# Side-chain swaps in a nanobody directed at a RelE/ParE toxin

The starting design was a 121-residue nanobody modeled against a type II toxin-antitoxin system toxin of the RelE/ParE family, from Rhodospirillales.

Target: MRITFSPAAQTDLEEIGDAIASDNPSRAISFIQEIRQHCDAIVTAPRAAPERNDLAPGLRMLVHGNYLIFYRILDREIRIERVLHGARNILALLG

Starting design: DVQLQESGGGSVQAGGSLTLSCTASGLTNNFNAMGWYRQAPGKERELIATILGSDIPAYKDSVQGRFIITRDNTGDNTKSTVTLQMNRLKPEDTAVYYCNTRDLFTGVQTWGQGTRVTVSS

Here is the predicted structure of the unmutated complex.
């Protein structure tokens, strides 16, 4: 079982890192590493995070600080679908 | 194909309230953001409120605390209705309000035709 990031999730991480890097480049690097490490830990208990079947079948939501990590368990992979800042930055990411 | 049906809007005195409604049909999932943009005369269209699922809303600072977005989804994830309760309306809220959906897997957007809101002093 391996962790993969969807194209949209990769873009999410880049935007998060860029936003932090404008003020603190080394924190941008360390914060993105923290998110990646949290995602890697999913393999130890893939079904522990709450299901969000109300959004999509098999979708799960993991919380990392002010961010929401959405993932699905697929054949031989755990795919991170999106990494979204909670209520505050959904507007920035969407708009 | 996603289709949007908007309702609500109209004219109101400053301090009043209005409710906008938008129903999306033809959805394949509810992993989408639904909400409203608005465009005042001579200004750019701006995102003012959005909601993911039924429990993850977000608001532009200028409407925070005055506007409330809520969302009801069908159990089969094919239809969704969002409601924007607009309270303590101000003349600067005068605009055409556009319902929008954005699928969060694909990024595909669908736009409503727009609903005019006029707030008089």
């Amino acid at each position: 079982m391996r962790i993969t990031f969807s194209p949209a999730a990769q873009t999410d991480l880049e935007e998060i890192g860029d936003a932090i890097a404008s003020d603190n480049p080394s924190r941008a690097i360390s914060f993105i590493q923290e998110i990646r490490q949290h995602c890697d830990a999913i393999v130890t208990a893939p079904r522990a995070a709450p299901e969000r079947n109300d959004l999509a079948p098999g979708l799960r939501m993991l919380v990392h600080g002010n961010y929401l990590i959405f993932y699905r368990i697929l054949d031989r992979e755990i795919r991170i679908e999106r990494v979204l800042h909670g209520a505050r930055n959904i507007l920035a990411l969407l708009g | 194909d996603v289709q949007l049906q908007e309702s609500g809007g109209g004219s109101v005195q400053a301090g009043g309230s209005l409710t906008l409604s938008c129903t999306a049909s033809g959805l394949t999932n509810n992993f989408n953001a639904m909400g409203w943009y608005r465009q005042a005369p001579g200004k750019e269209r701006e995102l003012i409120a959005t909601i993911l699922g039924s429990d993850i809303p977000a608001y532009k600072d200028s409407v925070q605390g005055r506007f409330i977005i809520t969302r009801d989804n069908t159990g089969d994830n094919t239809k969704s209705t969002v409601t924007l309760q607009m309270n303590r309306l101000k003349p600067e809220d005068t605009a055409v309000y556009y319902c929008n959906t954005r699928d969060l897997f694909t990024g595909v957007q669908t736009w409503g035709q727009g609903t005019r809101v006029t707030v008089s002093s």

Residues are numbered sequentially along each chain, without an antibody numbering scheme. The binder's CDR1 and CDR3 lay against a target loop carrying L55, A56 and L59 and against neighboring strands. CDR2 reached from the target's R52 across L68 and F70 toward a helix bearing L91 and L94, which the binder's framework also touched.

All structures and effects described here came from comparing computer predictions, and none was measured. Each mutant was built from the best design so far, the incumbent, and judged against it.

## 1. D55N

Our model suggested that D55N greatly hindered recognition of the target. In CDR2, D55 had formed a salt bridge with the target's R52, whereas the mutant could not be placed reliably. Asparagine keeps the size of aspartate but lacks its charge, so the charge was probably what mattered.

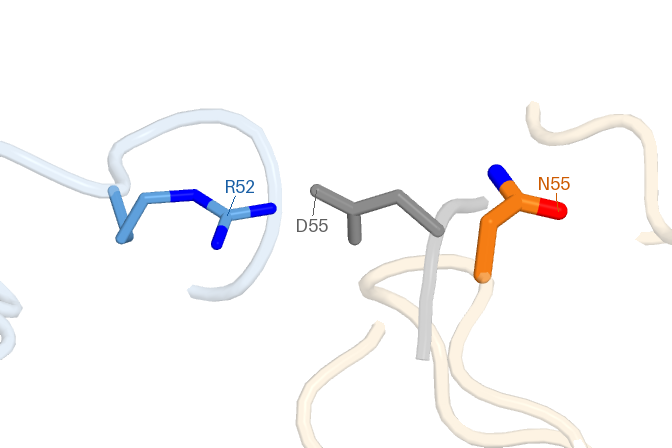
D55N near the target's R52, with the old side chain gray, the new one orange and target residues blue. Throughout, dashed lines are the polar contacts of just the one model drawn; the text counts only contacts that most of the models share.

## 2. A58L and F105Y

When A58L and F105Y were modeled together, the complex was severely destabilized. A58 in CDR2 had rested against the target's A87 and L91, and F105 in CDR3 against its A56, L59, R72 and E81. Both swaps added bulk, but with no dependable structure, neither could be singled out.

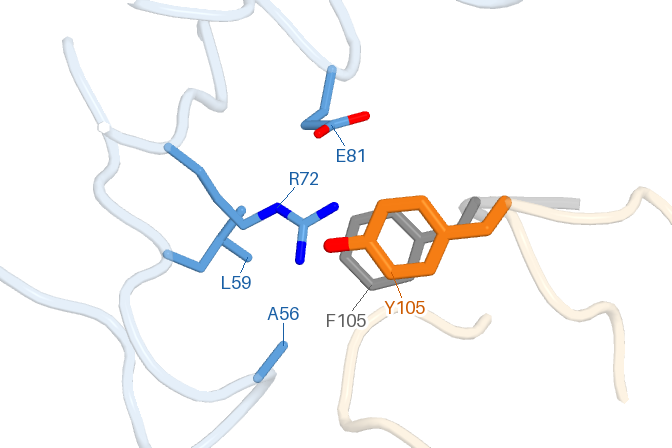
F105Y, overlaid on the incumbent's pose, with the target's A56, L59, R72 and E81.

## 3. F31L and F105H

The complex bearing F31L and F105H was predicted to be far looser than the incumbent's, and its geometry was uncertain. F31 in CDR1 had nestled among the target's L55, L59, F70 and R82, close to the surface covered by the binder's F105. Leucine is smaller than phenylalanine and histidine more polar, so the pair may have weakened one shared hydrophobic patch.

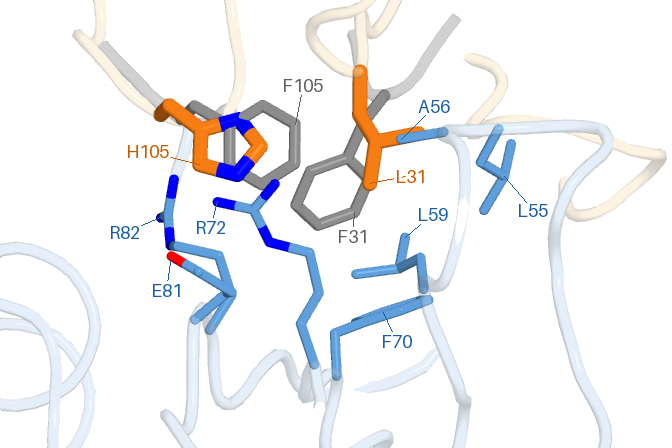
F31L and F105H, overlaid on the incumbent's pose, with target residues including L55, L59, F70 and R72.

## 4. T50F

For T50F, the calculation gave weaker binding. T50 in CDR2 had touched L94 of the target helix, and phenylalanine reached both L91 and L94. Added hydrophobic contact would ordinarily help, so the contacts did not explain the loss.

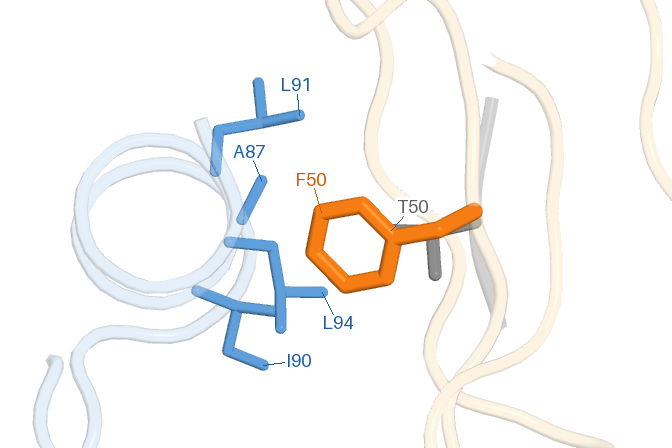
T50F beside the target's A87, I90, L91 and L94.

## 5. N30S and F105Y

In predicted binding, the mutant with N30S and F105Y was heavily impaired, with no trustworthy placement. N30 in CDR1 had lain against the target's L55, their backbones hydrogen-bonded. Serine could in principle keep that bond. Suspicion fell on the hydroxyl added at binder position 105, a feature shared with mutant 2, but it had not been tested alone.

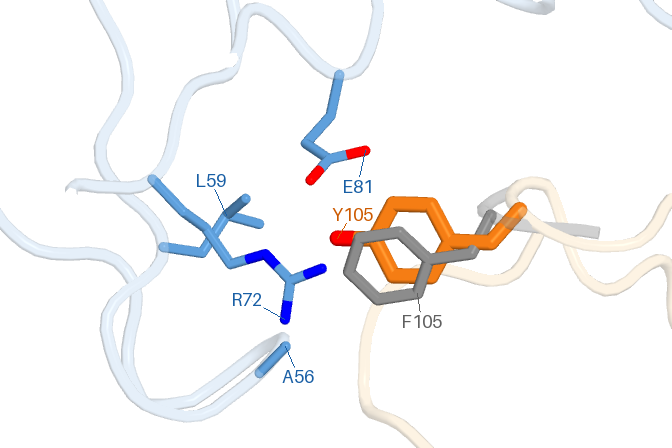
F105Y, overlaid on the incumbent's pose, among the target's A56, L59, R72 and E81.

## 6. F31Y

The model indicated that F31Y sharply hindered recognition. F31 had combined a backbone hydrogen bond to the target's L55 with close side-chain packing, and the mutant found no convincing fit. Tyrosine adds only a hydroxyl, which suggests that the pocket around the target's L59 and F70 lacked either room or a polar partner for it.

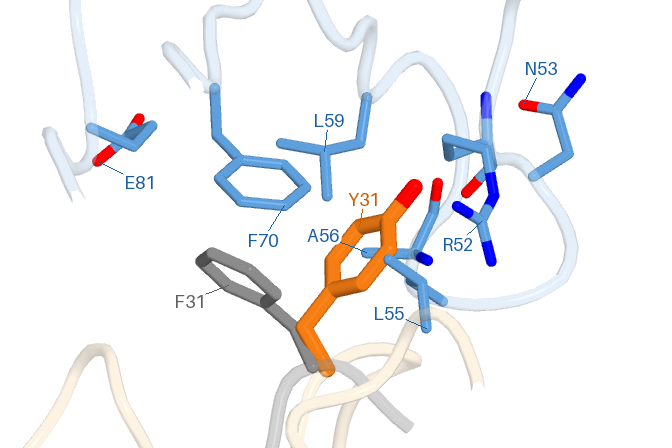
F31Y, overlaid on the incumbent's pose, with target residues including L55, L59 and F70.

## 7. A58Q and R102W

Modeling A58Q with R102W left the complex greatly destabilized and its arrangement unresolved. R102 in CDR3 had leaned on the target's L94 and hydrogen-bonded to its backbone, a bond that rigid tryptophan might not reproduce. Glutamine could also have crowded the target's A87 and L91, so the cause remained open.

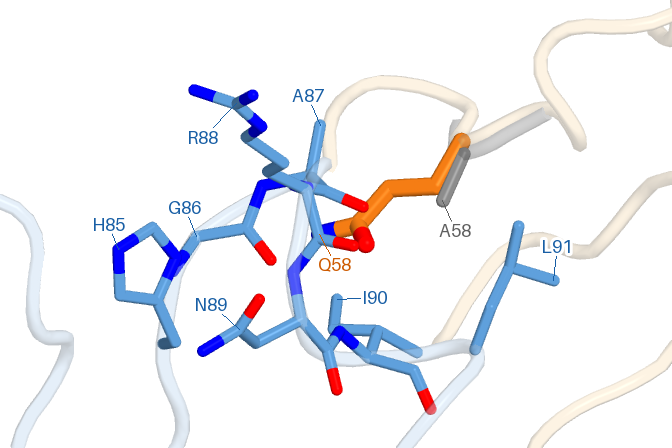
A58Q, overlaid on the incumbent's pose, with target residues including A87, I90 and L91.

## 8. D55Y

With D55Y, the complex was expected to be much looser than the incumbent's. A neutral ring replaced the carboxylate that had paired with the target's R52, and no reliable structure emerged. Together with D55N, this pointed to a need for negative charge.

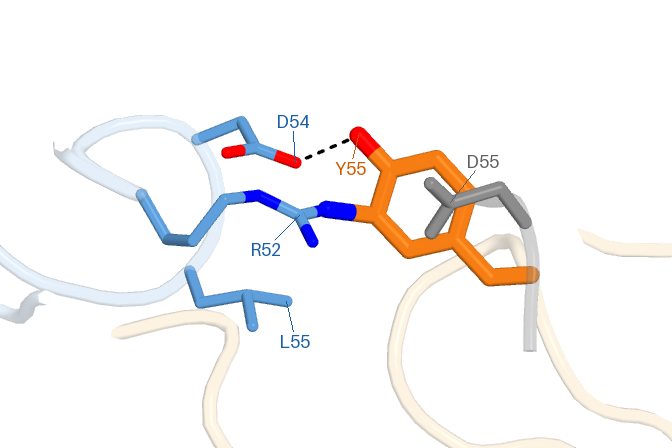
D55Y near the target's R52, D54 and L55.

## 9. F31W

Computed binding for F31W was far weaker, and the binder's position became uncertain. Tryptophan preserved aromatic character but enlarged the ring system held among the target's L55, L59, F70 and R82. Like F31Y, it suggested a pocket closely matched to phenylalanine.

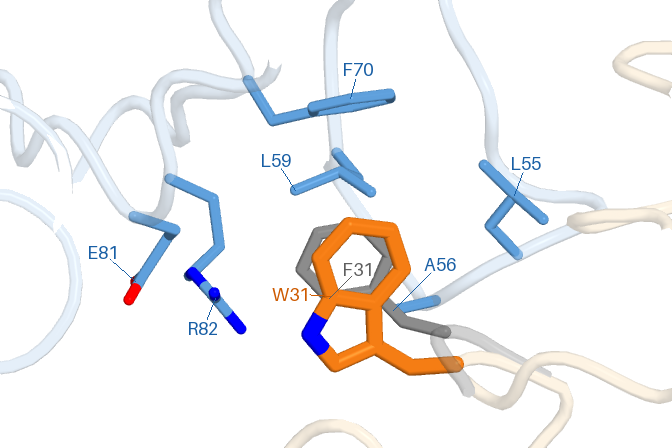
F31W among the target's L55, A56, L59, F70, E81 and R82.

## 10. F31L and T50I

The mutant carrying F31L and T50I was badly impaired in predicted binding and had no credible pose. Isoleucine removed the hydroxyl of T50, beside the target's L94, while leucine may have underfilled the pocket that had held F31. The latter explanation agreed with mutant 3, although neither mutant isolated F31L.

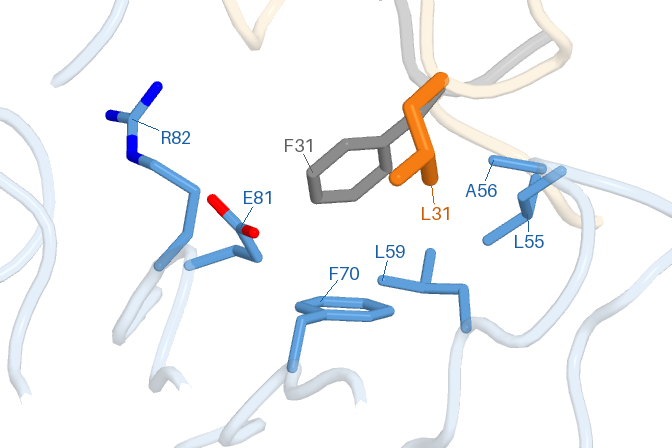
F31L, overlaid on the incumbent's pose, with target residues including L55, L59, F70 and R82.

## 11. N29Y

Our model suggested that N29Y enhanced recognition. N29 in CDR1 had only grazed the target's L55 and A56, whereas tyrosine settled against A56. The binder's N30 lost its packing against the target's L55 but kept the backbone hydrogen bond. A broad ring probably covered the small nonpolar alanine better than a short amide had. This mutant became the incumbent, and Y29 was carried forward.

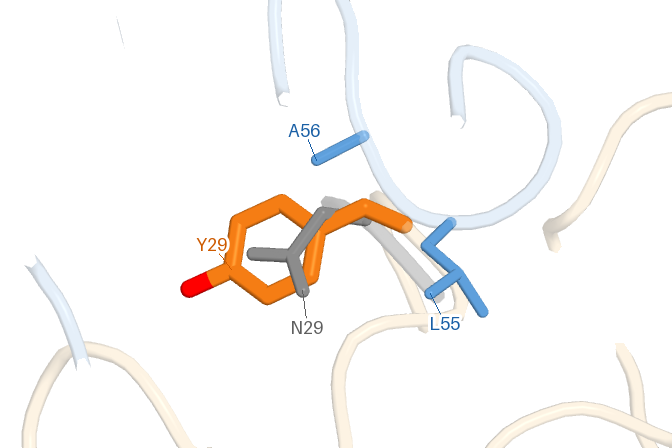
N29Y beside the target's L55 and A56.

## 12. Y59D and L104D

When Y59D and L104D were modeled, the complex was strongly destabilized and no firm placement remained. Y59 in CDR2 had just brushed the target's L91, and L104 in CDR3 had hydrogen-bonded through its backbone to the target's R82. Introducing carboxylates near a largely nonpolar surface may have carried a desolvation cost.

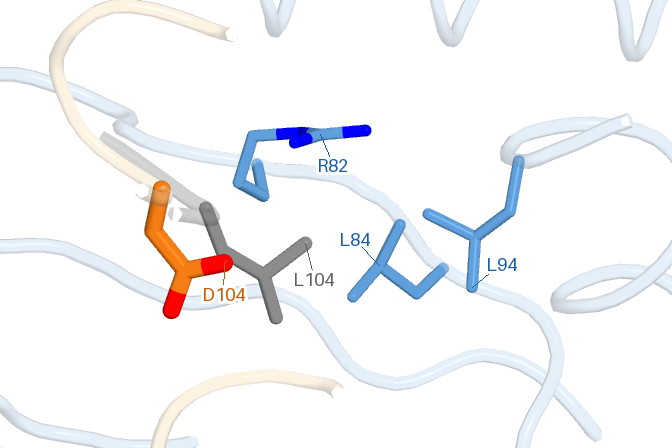
L104D, overlaid on the incumbent's pose, with the target's R82, L84 and L94.

## 13. T50V and L104V

The complex containing T50V and L104V was likely far looser than the incumbent's, according to a prediction that could not fix its geometry. In the incumbent, T50 touched the target's L91. Valine kept threonine's shape without its hydroxyl, and at position 104 it might have shifted the backbone bonded to the target's R82. These contacts did not readily explain so large an effect.

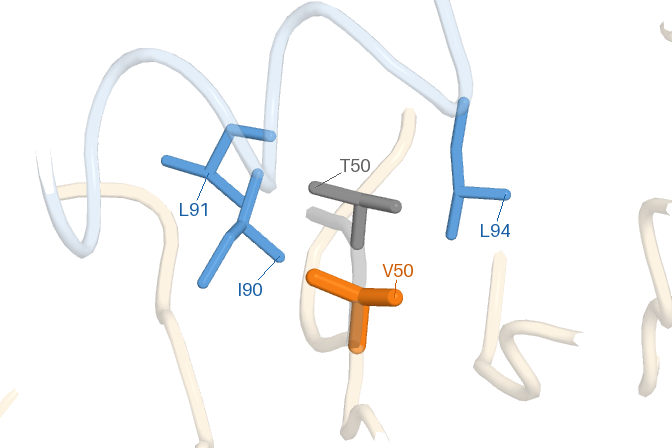
T50V beside the target's I90, L91 and L94.

## 14. Y29H and G53V

For Y29H with G53V, computed binding was much weaker, with no dependable pose. Histidine offered the target's A56 a smaller, more polar ring than tyrosine. G53 in CDR2 had been at the fringe of the target's L55, and valine could have crowded it or restricted the binder's loop. Either swap might have been responsible.

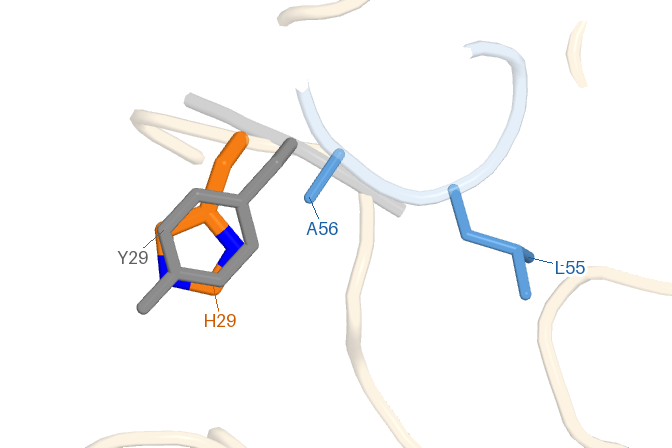
Y29H, overlaid on the incumbent's pose, with the target's L55 and A56.

## 15. Y29M and D55Q

In modeled binding, the mutant with Y29M and D55Q was severely impaired and could not be positioned with confidence. Methionine replaced the ring against the target's A56, and glutamine removed the charge facing its R52. The earlier single swaps of D55 suggested that losing the salt bridge was enough, leaving the effect of methionine unknown.

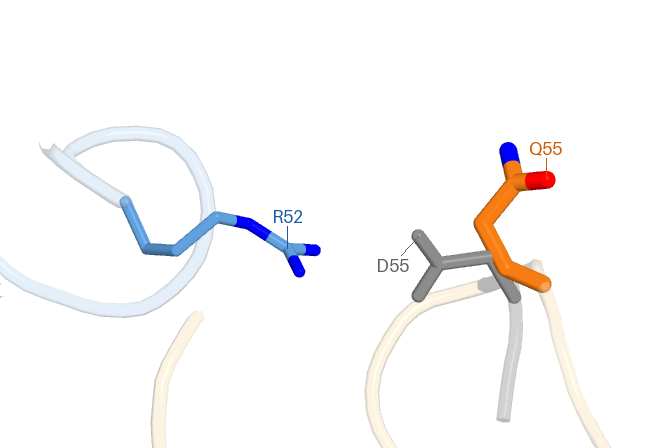
D55Q, overlaid on the incumbent's pose, with the target's R52.

## 16. N30R and F105Y

The model indicated that N30R with F105Y greatly hindered recognition, leaving the binding mode unclear. N30 had held the target's L55 through the backbone, and arginine added length and charge there. F105Y had now accompanied large losses with different partners, implying, without proving, that its hydroxyl suited the site by the target's L59 and R72 poorly.

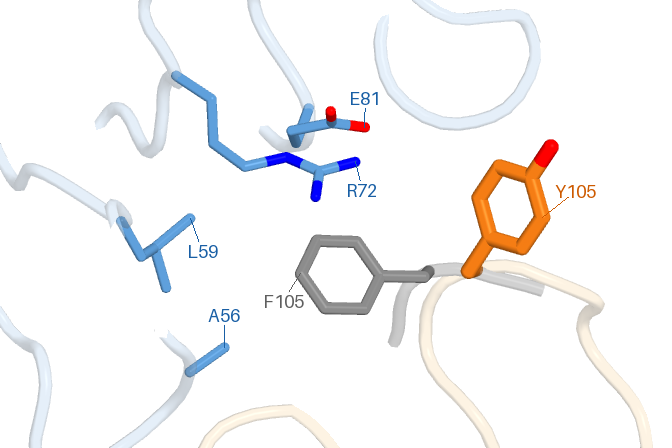
F105Y, overlaid on the incumbent's pose, facing the target's A56, L59, R72 and E81.

## 17. R102K and L104F

Modeling R102K with L104F destabilized the complex markedly and yielded no reliable arrangement. Lysine kept the charge but lacked the guanidinium group with which R102 could reach the backbone of the target's L94. Phenylalanine added bulk where L104 had bonded to the target's R82. Their effects could not be separated.

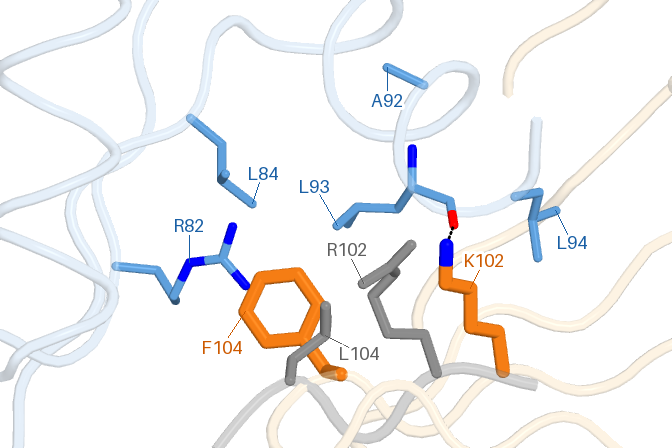
R102K and L104F with target residues including R82, L84 and L94.

## 18. A58L and F105I

With A58L and F105I, the predicted complex was far looser than the incumbent's and poorly defined. A58 now only skimmed the target's A87, I90 and L91, but light contact need not mean room for leucine. Isoleucine, though hydrophobic, lacked the flat ring that F105 had laid against the target's loop and strands. Either mismatch could have contributed.

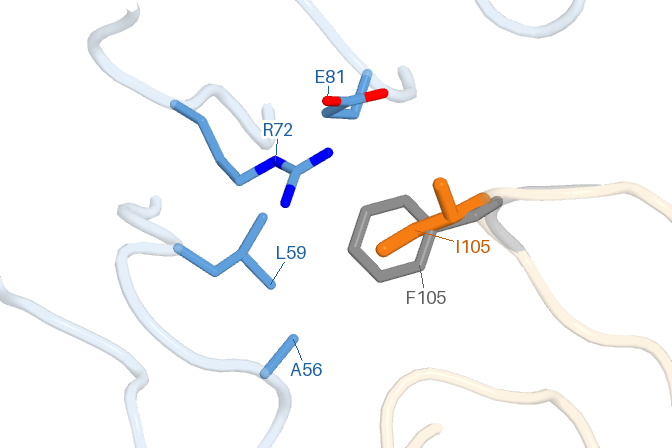
F105I among the target's A56, L59, R72 and E81.

## 19. L52I and A58S

For L52I with A58S, the calculation gave tighter binding. In CDR2, L52 had contacted the target's F70, whereas isoleucine met I90 of the target helix. S58 hydrogen-bonded to the backbone of the target's A87 and rested against L91, so a small polar group appeared to suit this spot. The binder's D55 also came near the target's D54, a potentially repulsive pairing. Neither swap could be credited alone, and both were kept.

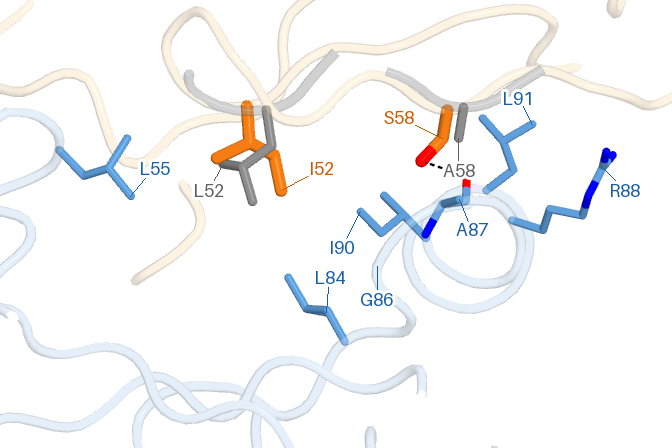
L52I and A58S with target residues including A87, I90 and L91.

## The final design and the target's preferences

The best design combined N29Y, L52I and A58S. It was predicted to bind far better than the starting design, although confidence in its interface was only moderate.

Final design: DVQLQESGGGSVQAGGSLTLSCTASGLTYNFNAMGWYRQAPGKERELIATIIGSDIPSYKDSVQGRFIITRDNTGDNTKSTVTLQMNRLKPEDTAVYYCNTRDLFTGVQTWGQGTRVTVSS

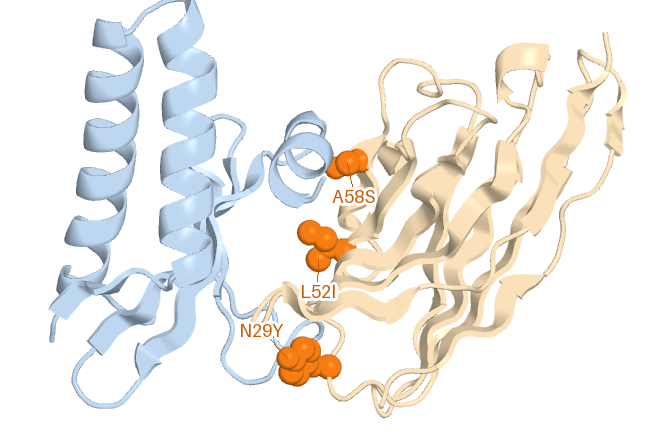
The final complex, with the target pale blue, the binder pale orange and side chains that differ from the start as orange spheres.

The predictions most clearly favored phenylalanine at binder position 31, among the target's L55, L59, F70 and R82, and aspartate at 55, opposite the target's R52. Tyrosine at 29 was favored over asparagine for covering the target's A56. On evidence from paired swaps only, they also favored phenylalanine at 105, arginine at 102 and leucine at 104. Backbone hydrogen bonds from binder positions 30 and 31 to the target's L55, and from 104 to its R82, persisted in the final design.

Along the target helix, the preferred combination was isoleucine at binder position 52, against I90, and serine at 58, bonded to the backbone of nearby A87. The binder's L47 and I56, which were never varied, supplied nonpolar contact with the target's L91 and L68, respectively.

The predictions argued against neutralizing binder position 55, enlarging the ring at 31 or placing phenylalanine at 50. Less directly, they discouraged large side chains at 58 and any of the replacements tried at 105.